Antibody variants against the Oxalobacter protein OFBG_01863

The target is the UPF0235 protein OFBG_01863 from Oxalobacter: MTKEWLSRTNAGYRIAVQVSPNAKKTEIVSSDGEALRIRLQAPPVDGKANEALVQFIAKKLRTPKRNVSITHGLSAKHKLLEIGLPDIPEEELEKQLLSS

The starting antibody Fv has a heavy chain (HC) and a light chain (LC), each numbered sequentially: VH: QVQLVQSGAEVKKPGASVKVSCKASGYTFDDYLMHWVRQAPGQGLEWIGYINPGDGVTYYNQKFKNRVTMTRDTSTSTAYMELSRLRSEDTAVYYCARPGKYETSDIGGFAIWGQGTTLTVSS VL: DIQMTQSPSSLSASVGDRVTITCKASQSLGVAGTYLLNWYQQKPGKAPKLLIYAASSLQSGVPSRFSGSGSGTDFTLTISPVQAEDFATYYCQQDWSTPFTFGAGTKLELK

Structure prediction before any mutation:
């Protein structure tokens, strides 16, 4: 089964996420092959939810926030992020994102 | 009506700076990245970078990283691009552009463009 | 950086013709049937106008005589039939990886 939510790019990686704000805690709920499903402990105010998402992903990958960008879907529940970590192996990136 | 209205034409000498404005209306300014693109006379399009109006975070094409600064004023829904240490090669039309309104992350493209701001850099 | 190569650089056509314009990327612009390749039309003195996004999706308000196809690194814009208002310059652009980059353009001229 291909992982459509994670792809190698020139700048590093691209991930597809689906976001649900107003959650009790921020967590990755599942992956359905097309998107990484994430609940956010943040209000649905656009700046707050996006800031929480970037912070969460950056923390999972142990990288500065500047390496995590929302390039598509800033105002949508479906978003594409670019991860500026070209040197990390794909399997390691996936492991870090999906680990508890 | 979604609209991006840019500031007027500029004439500058080499070594100067220019600041172009892009006023957004008809949508929630913080919800979309604002991109900047330029086009030299008789040439194609060149992407300069973007700003996230919600938090002010920017990403610049490395070609311009040391000379470009993008800012915004959320109270006036206005994005700004400043280019410093101008050269004759910076003579171009500068556009602001916004992505379309999409429900999925794999839909892209600059659906809304400002009218363009002509910059002439000459001695 | 991802380089975008358009061909031809110009072509002539008559109203009613079918024309194709190609765009080749130096690396894949996506996976699994989703490719972040956009097409724009530009007339002199005007801002570009989005025609096609995500390789094959028609932008709202754009006539169905415009269509996009392709995958991986190879993409095509088709105009059929060409109308008088279609004489313009056409650009492809990738938004798969920063920096985002454009093709050099294809000028469509009246024969």
């Amino acid at each position: 089964m291909t992982k459509e939510w994670l792809s190698r790019t020139n700048a590093g990686y691209r991930i597809a996420v689906q976001v649900s704000p107003n959650a009790k805690k921020t967590e990755i709920v599942s992956s359905d092959g097309e998107a990484l499903r994430i609940r956010l402990q943040a209000p649905p105010v656009d700046g707050k939810a996006n800031e929480a998402l970037v912070q969460f992903i950056a923390k999972k990958l142990r990288t500065p926030k500047r390496n995590v960008s929302i390039t598509h879907g800033l105002s949508a529940k479906h978003k594409l992020l670019e991860i500026g970590l070209p040197d990390i192996p794909e399997e390691e990136l996936e492991k870090q994102l999906l680990s508890s | 009506q979604v609209q991006l209205v840019q500031s007027g034409a500029e004439v500058k000498k080499p070594g100067a700076s220019v600041k172009v404005s892009c006023k957004a209306s008809g949508y929630t300014f913080d919800d979309y990245l604002m991109h900047w693109v330029r086009q030299a006379p008789g040439q194609g399009l060149e992407w300069i970078g973007y700003i996230n109006p919600g938090d002010g975070v920017t990403y610049y094409n490395q070609k311009f990283k040391n000379r470009v600064t993008m800012t915004r004023d959320t109270s006036t829904s206005t994005a700004y691009m400043e280019l410093s240490r101008l050269r004759s090669e910076d003579t171009a039309v500068y556009y602001c552009a916004r992505p379309g309104k999409y429900e999925t992350s794999d839909i892209g493209g600059f659906a809304i463009w400002g009218q363009g701001t002509t910059l002439t850099v000459s001695s | 950086d991802i380089q975008m190569t358009q061909s031809p650089s110009s072509l002539s056509a008559s109203v009613g013709d079918r024309v194709t314009i190609t765009c080749k990327a130096s690396q894949s612009l996506g996976v699994a049937g989703t490719y972040l390749l956009n097409w724009y039309q530009q007339k002199p003195g005007k801002a570009p106008k989005l025609l096609i996004y995500a390789a094959s999706s028609l932008q709202s308000g754009v006539p169905s005589r415009f269509s996009g196809s392709g995958s991986g690194t190879d993409f095509t814009l088709t105009i059929s039939p060409v109308q008088a208002e279609d004489f313009a310059t056409y650009y492809c652009q990738q938004d798969w990886s920063t920096p985002f980059t454009f093709g050099a353009g294809t000028k469509l001229e009246l024969k």

All structures and outcomes here come from predicting and scoring the complexes, and none is measured.

What does replacing D with T at HC position 30 do? The candidate is superior by the score and becomes the current lead. Both side chains only graze target L74. The replacement removes a negative charge at the edge of the site, but the contacts do not explain the gain.

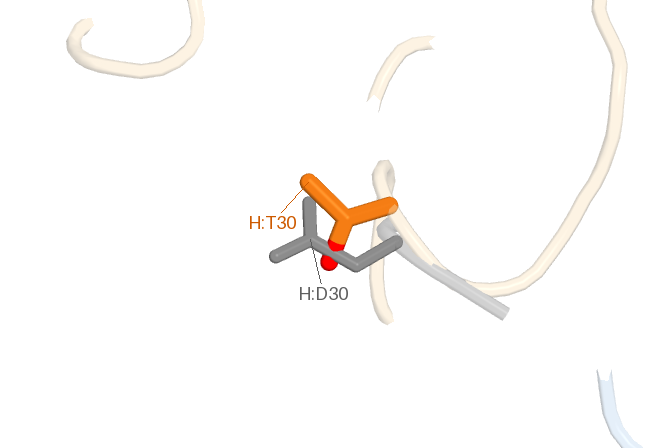
D to T at HC position 30 is shown with the old side chain gray and the new one orange; target residues, blue in close-ups, are too distant to appear here. Only one of the repeated predictions is pictured each time, with dashes for its possible hydrogen bonds; a bond that most other predictions lack is treated as absent in the text.

How about V to A at LC position 31 with S to N at LC position 97? The pair is far inferior to the current lead by the score. LC V31 lightly touches target E4 and S7, and LC S97 rests on target T9, whereas the candidate has no reliable predicted placement. Either lost nonpolar surface or a bulkier polar group could be responsible.

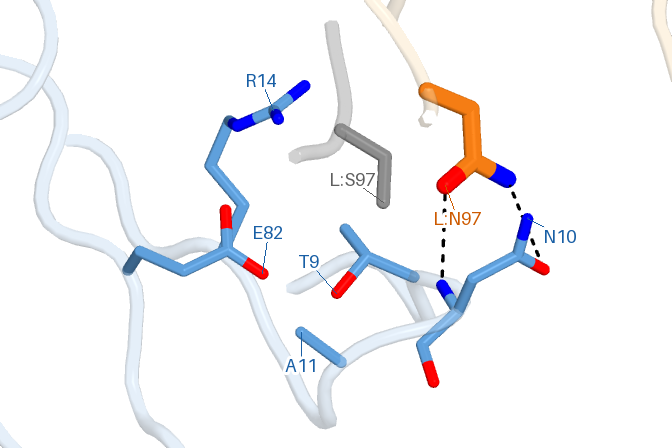
S to N at LC position 97 is shown with target T9, N10, A11, R14 and E82.

What follows from L to K at HC position 33 and Q to N at LC position 27? By the score, the result is far inferior. In the current lead, HC L33 packs against target T71 and L74, and LC Q27 hydrogen-bonds to target N10. The candidate cannot be placed confidently, perhaps because lysine brings charge to a largely nonpolar contact, or because the shorter asparagine cannot reach its partner.

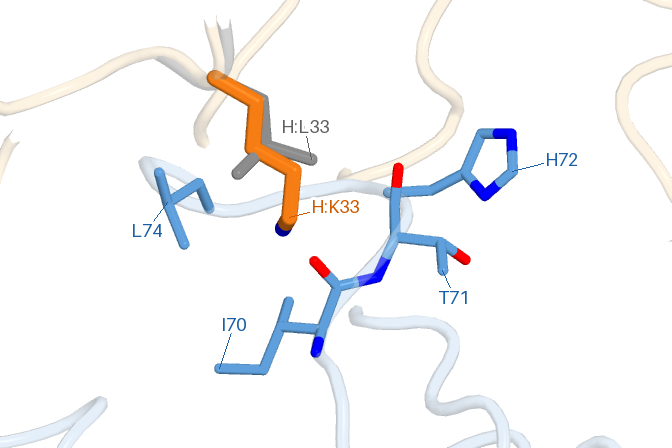
L to K at HC position 33 is overlaid on the earlier pose, near target T71 and L74.

And L to I at HC position 33, on its own? This too is far inferior by the score. Leucine's fit against target T71 and L74 gives way to an uncertain complex. Isoleucine is similarly nonpolar but branches nearer the backbone, which suggests that shape matters here.

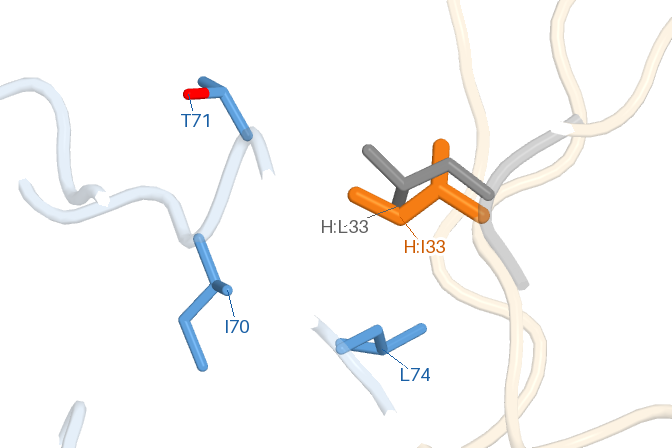
L to I at HC position 33 is shown with target I70, T71 and L74.

What if L to E at HC position 33 accompanies G to Y at HC position 108? The score rates it far inferior, and no dependable arrangement emerges. Glutamate puts a charge where leucine meets target T71 and L74, while tyrosine adds a large ring where glycine just brushes target H72. Either could disturb the fit.

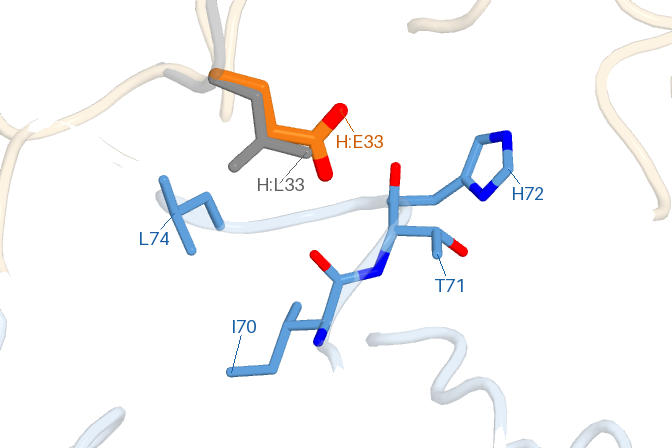
L to E at HC position 33 is overlaid on the earlier pose, near target T71, H72 and L74.

How do Y to S at HC position 50 and S to E at HC position 105 fare? Together they are far inferior by the score. HC Y50 hydrogen-bonds to target S69 and lies against target T71, while HC S105 skims target A76 and H78. The candidate's position is uncertain. Losing the ring against the target strand is a plausible cause, though the added charge may also matter.

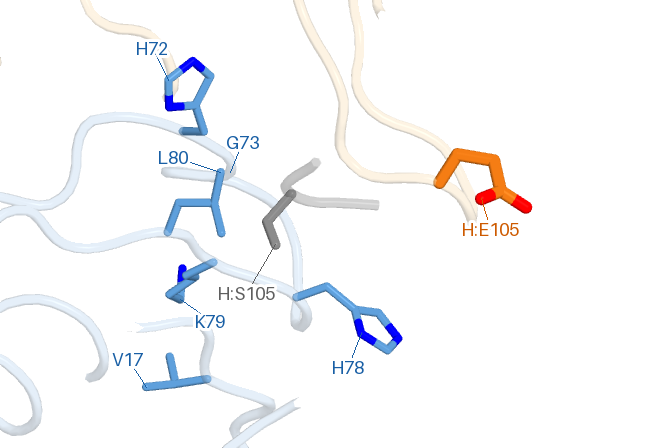
S to E at HC position 105 is overlaid on the earlier pose, near target H72, G73 and H78.

What comes of E to Y at HC position 103 plus S to Y at HC position 105? The candidate scores as far inferior. The original residues make only glancing contact with the target around A76 and H78, and the new ones have no trustworthy placement. Two large rings may crowd or reshape this third HC binding loop.

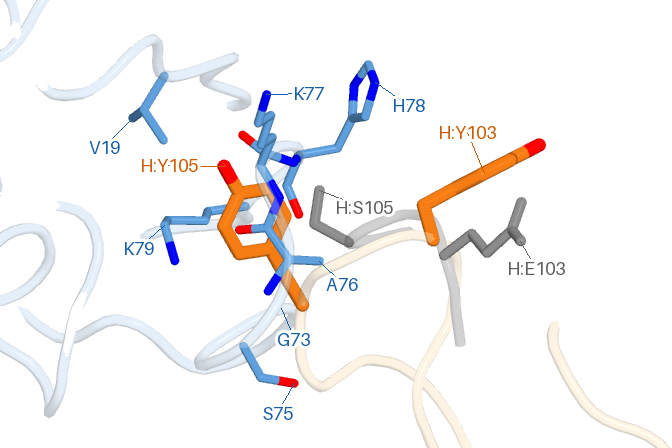
E to Y at HC position 103 and S to Y at HC position 105 are overlaid on the earlier pose, near target A76, K77 and H78.

What about Y to E at HC position 50 with S to I at LC position 97? This combination is far inferior by the score, with no convincing complex. It alters both the tyrosine's contacts with target S69 and T71 and the serine's contact with target T9. Both positions have now featured twice in poor results, but neither is tested alone.

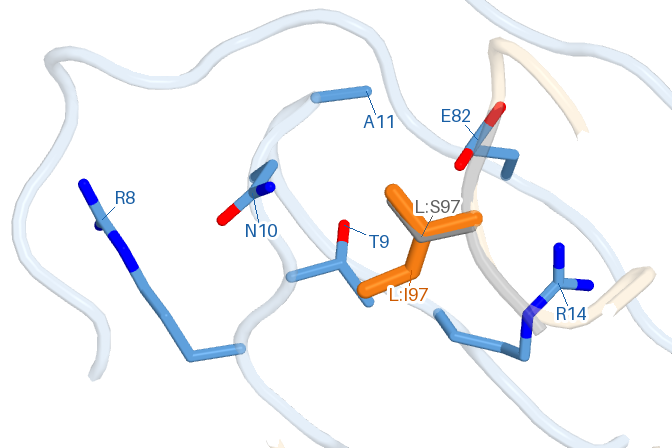
S to I at LC position 97 is overlaid on the earlier pose, near target T9, N10 and A11.

Does K to D at HC position 101 make a difference? Yes, it is far inferior by the score, and its placement is unreliable. The lysine has no consistent target contact, so contacts offer no explanation. Reversing the charge might alter the loop's conformation.

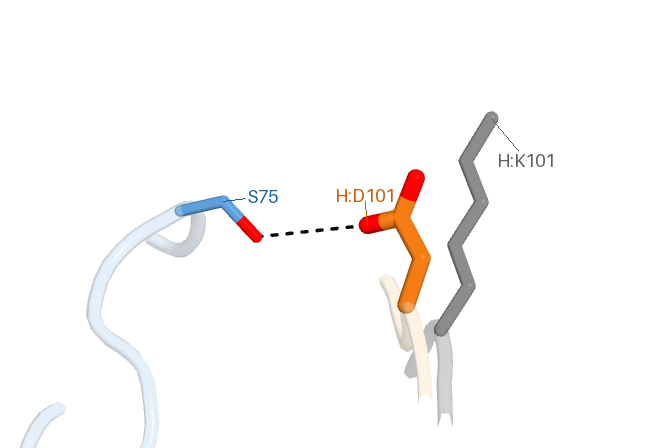
K to D at HC position 101 is shown with target S75.

What happens with L to P at LC position 36? The score marks it far inferior. Leucine sits against target H72, while the proline candidate has no well-defined position. Proline shortens the side chain's reach and constrains the backbone, so it may distort the first LC binding loop.

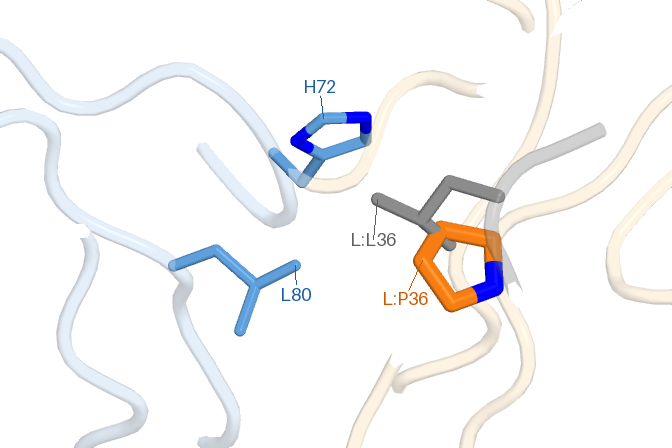
L to P at LC position 36 is shown with target H72 and L80.

Where do T to D at HC position 104 and A to L at LC position 32 leave the design? It is superior by the score, and both replacements pass into the current lead. Where alanine barely reaches target E4, LC L32 packs against target A16, E34, A35 and H78. HC position 104 goes from a faint touch on target H78 to a backbone hydrogen bond with it.

Nearby, LC V31 now lies against target R14 and L80, and LC F100 gains packing on target H72 as LC L36 loses it. The larger leucine plausibly buries more surface, but the two replacements cannot be credited separately.

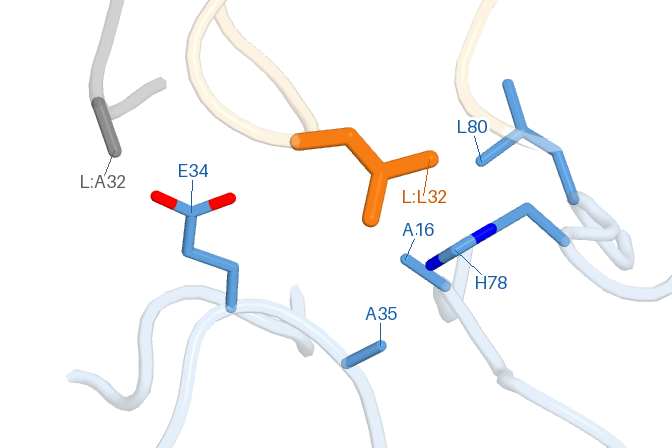
A to L at LC position 32 is shown with target A16, E34, A35, H78 and L80, the old binder overlaid on the new pose.

How does W to Y at LC position 96 compare? It is far inferior to the current lead by the score. Tryptophan spans target S7, T9 and R14, and with tyrosine the complex becomes uncertain. A single ring probably cannot cover the same surface.

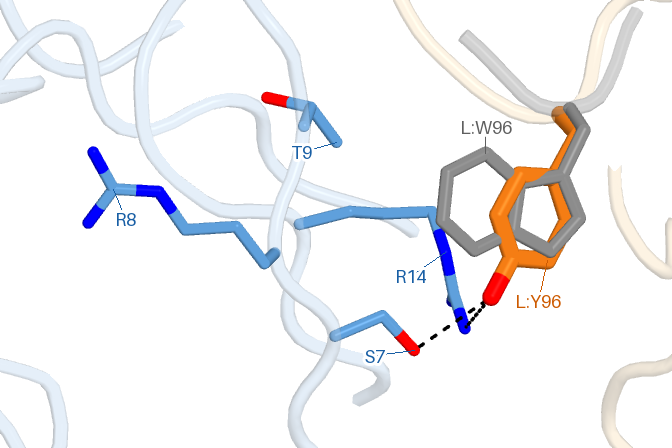
W to Y at LC position 96 is shown with target S7, R8, T9 and R14.

What is the effect of L to D at HC position 33? The candidate is far inferior by the score and cannot be positioned reliably. Short, charged aspartate seems a poor substitute against target T71 and L74. Taken with the isoleucine result, this points to a preference for leucine's particular nonpolar shape.

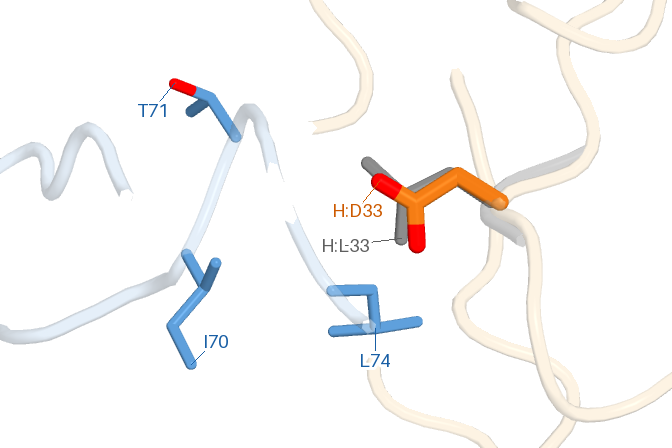
L to D at HC position 33 is overlaid on the earlier pose, near target I70, T71 and L74.

What if V to Y at LC position 31 joins W to Y at LC position 96? By the score, the pair is far inferior. No credible arrangement replaces valine's packing on target R14 and L80 or tryptophan's on target S7, T9 and R14. The tryptophan replacement alone causes a large drop, so this says little about LC position 31.

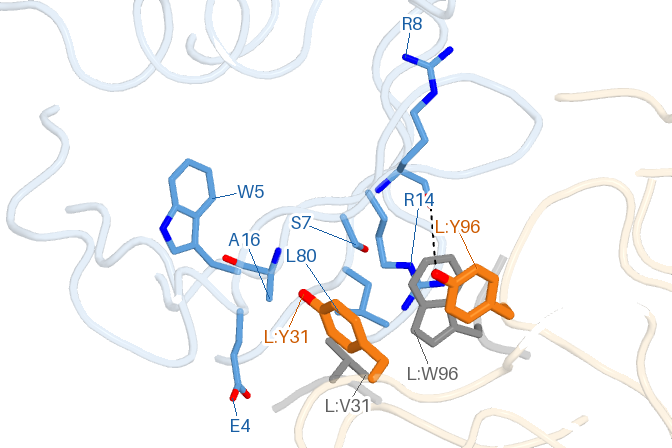
V to Y at LC position 31 and W to Y at LC position 96 are shown with target S7, R14 and L80.

How do Y to F at HC position 32 and V to N at HC position 57 perform? The candidate is superior by the score and takes over as the current lead. Either ring at HC position 32 only brushes target L74 and S75. HC V57 has no stable contact, whereas HC N57 hydrogen-bonds to target S69. Pairing an amide with that serine is a reasonable explanation, although removing the tyrosine hydroxyl may contribute.

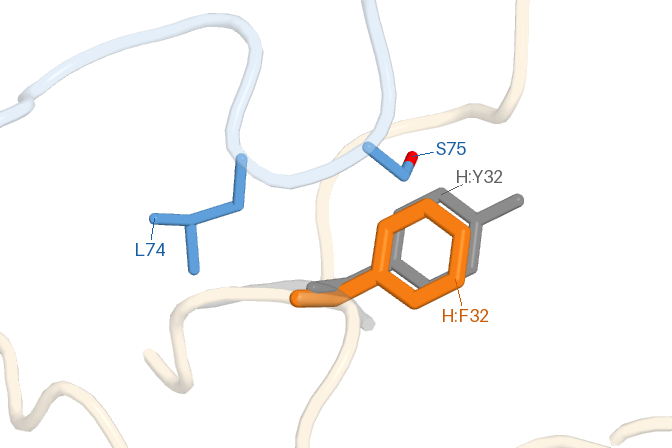
Y to F at HC position 32 is shown with target L74 and S75.

What results from L to V at LC position 32 with F to M at LC position 100? The score finds it far inferior, and its placement is doubtful. In the current lead, LC L32 packs against target A16, E34 and H78, while LC F100 now only grazes target H72. Valine may be too short to span its patch, or methionine may support the loop less well than a ring.

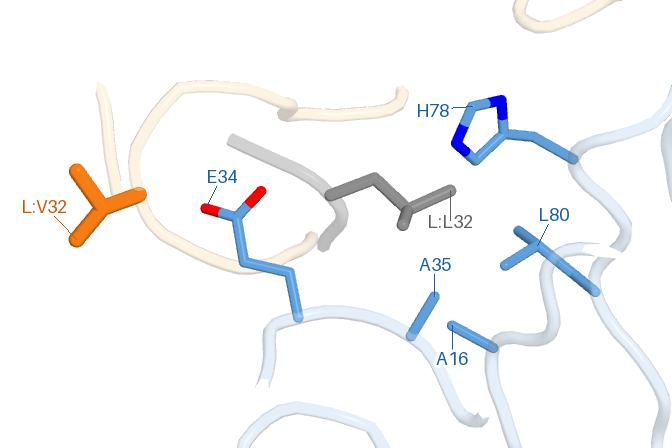
L to V at LC position 32 is overlaid on the earlier pose, near target A16, E34 and H78.

The best design overall carries HC T30, F32, N57 and D104 together with LC L32. It is far superior to the start by the score, and its interface is predicted with confidence.

Its sequences are: VH: QVQLVQSGAEVKKPGASVKVSCKASGYTFTDFLMHWVRQAPGQGLEWIGYINPGDGNTYYNQKFKNRVTMTRDTSTSTAYMELSRLRSEDTAVYYCARPGKYEDSDIGGFAIWGQGTTLTVSS VL: DIQMTQSPSSLSASVGDRVTITCKASQSLGVLGTYLLNWYQQKPGKAPKLLIYAASSLQSGVPSRFSGSGSGTDFTLTISPVQAEDFATYYCQQDWSTPFTFGAGTKLELK

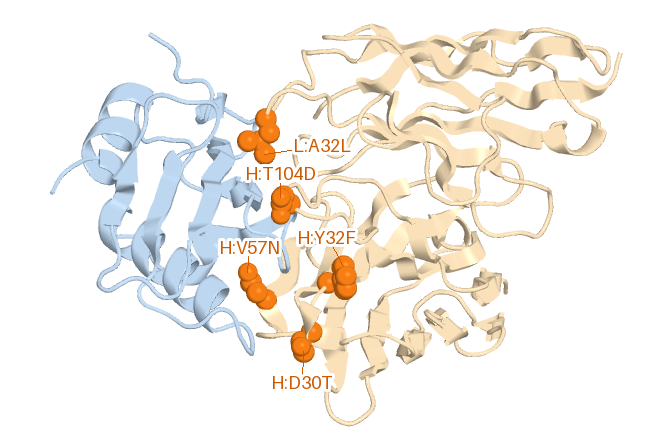
The whole final complex is shown with the target pale blue, the binder pale orange and side chains that differ from the start as orange spheres.

What does this target want from a binder? The predictions favor closely fitted nonpolar side chains, most clearly leucine at HC position 33 against target T71 and L74, and tryptophan at LC position 96 across target S7, T9 and R14. With evidence only from paired replacements, they also favor LC L32 against target A16, E34 and H78, the ring of HC Y50 on target T71, and small LC S97 beside target T9.

Polar partners complete the modelled interface. HC N57 hydrogen-bonds to target S69, and HC D104 makes a backbone hydrogen bond with target H78. HC D106, LC D95 and LC T98, none of them varied, hydrogen-bond to target S75, H72 and E82 respectively. The predictions argue against charge or altered branching at HC position 33, a smaller ring at LC position 96, proline at LC position 36, charge reversal at HC position 101, and paired tyrosines at HC positions 103 and 105.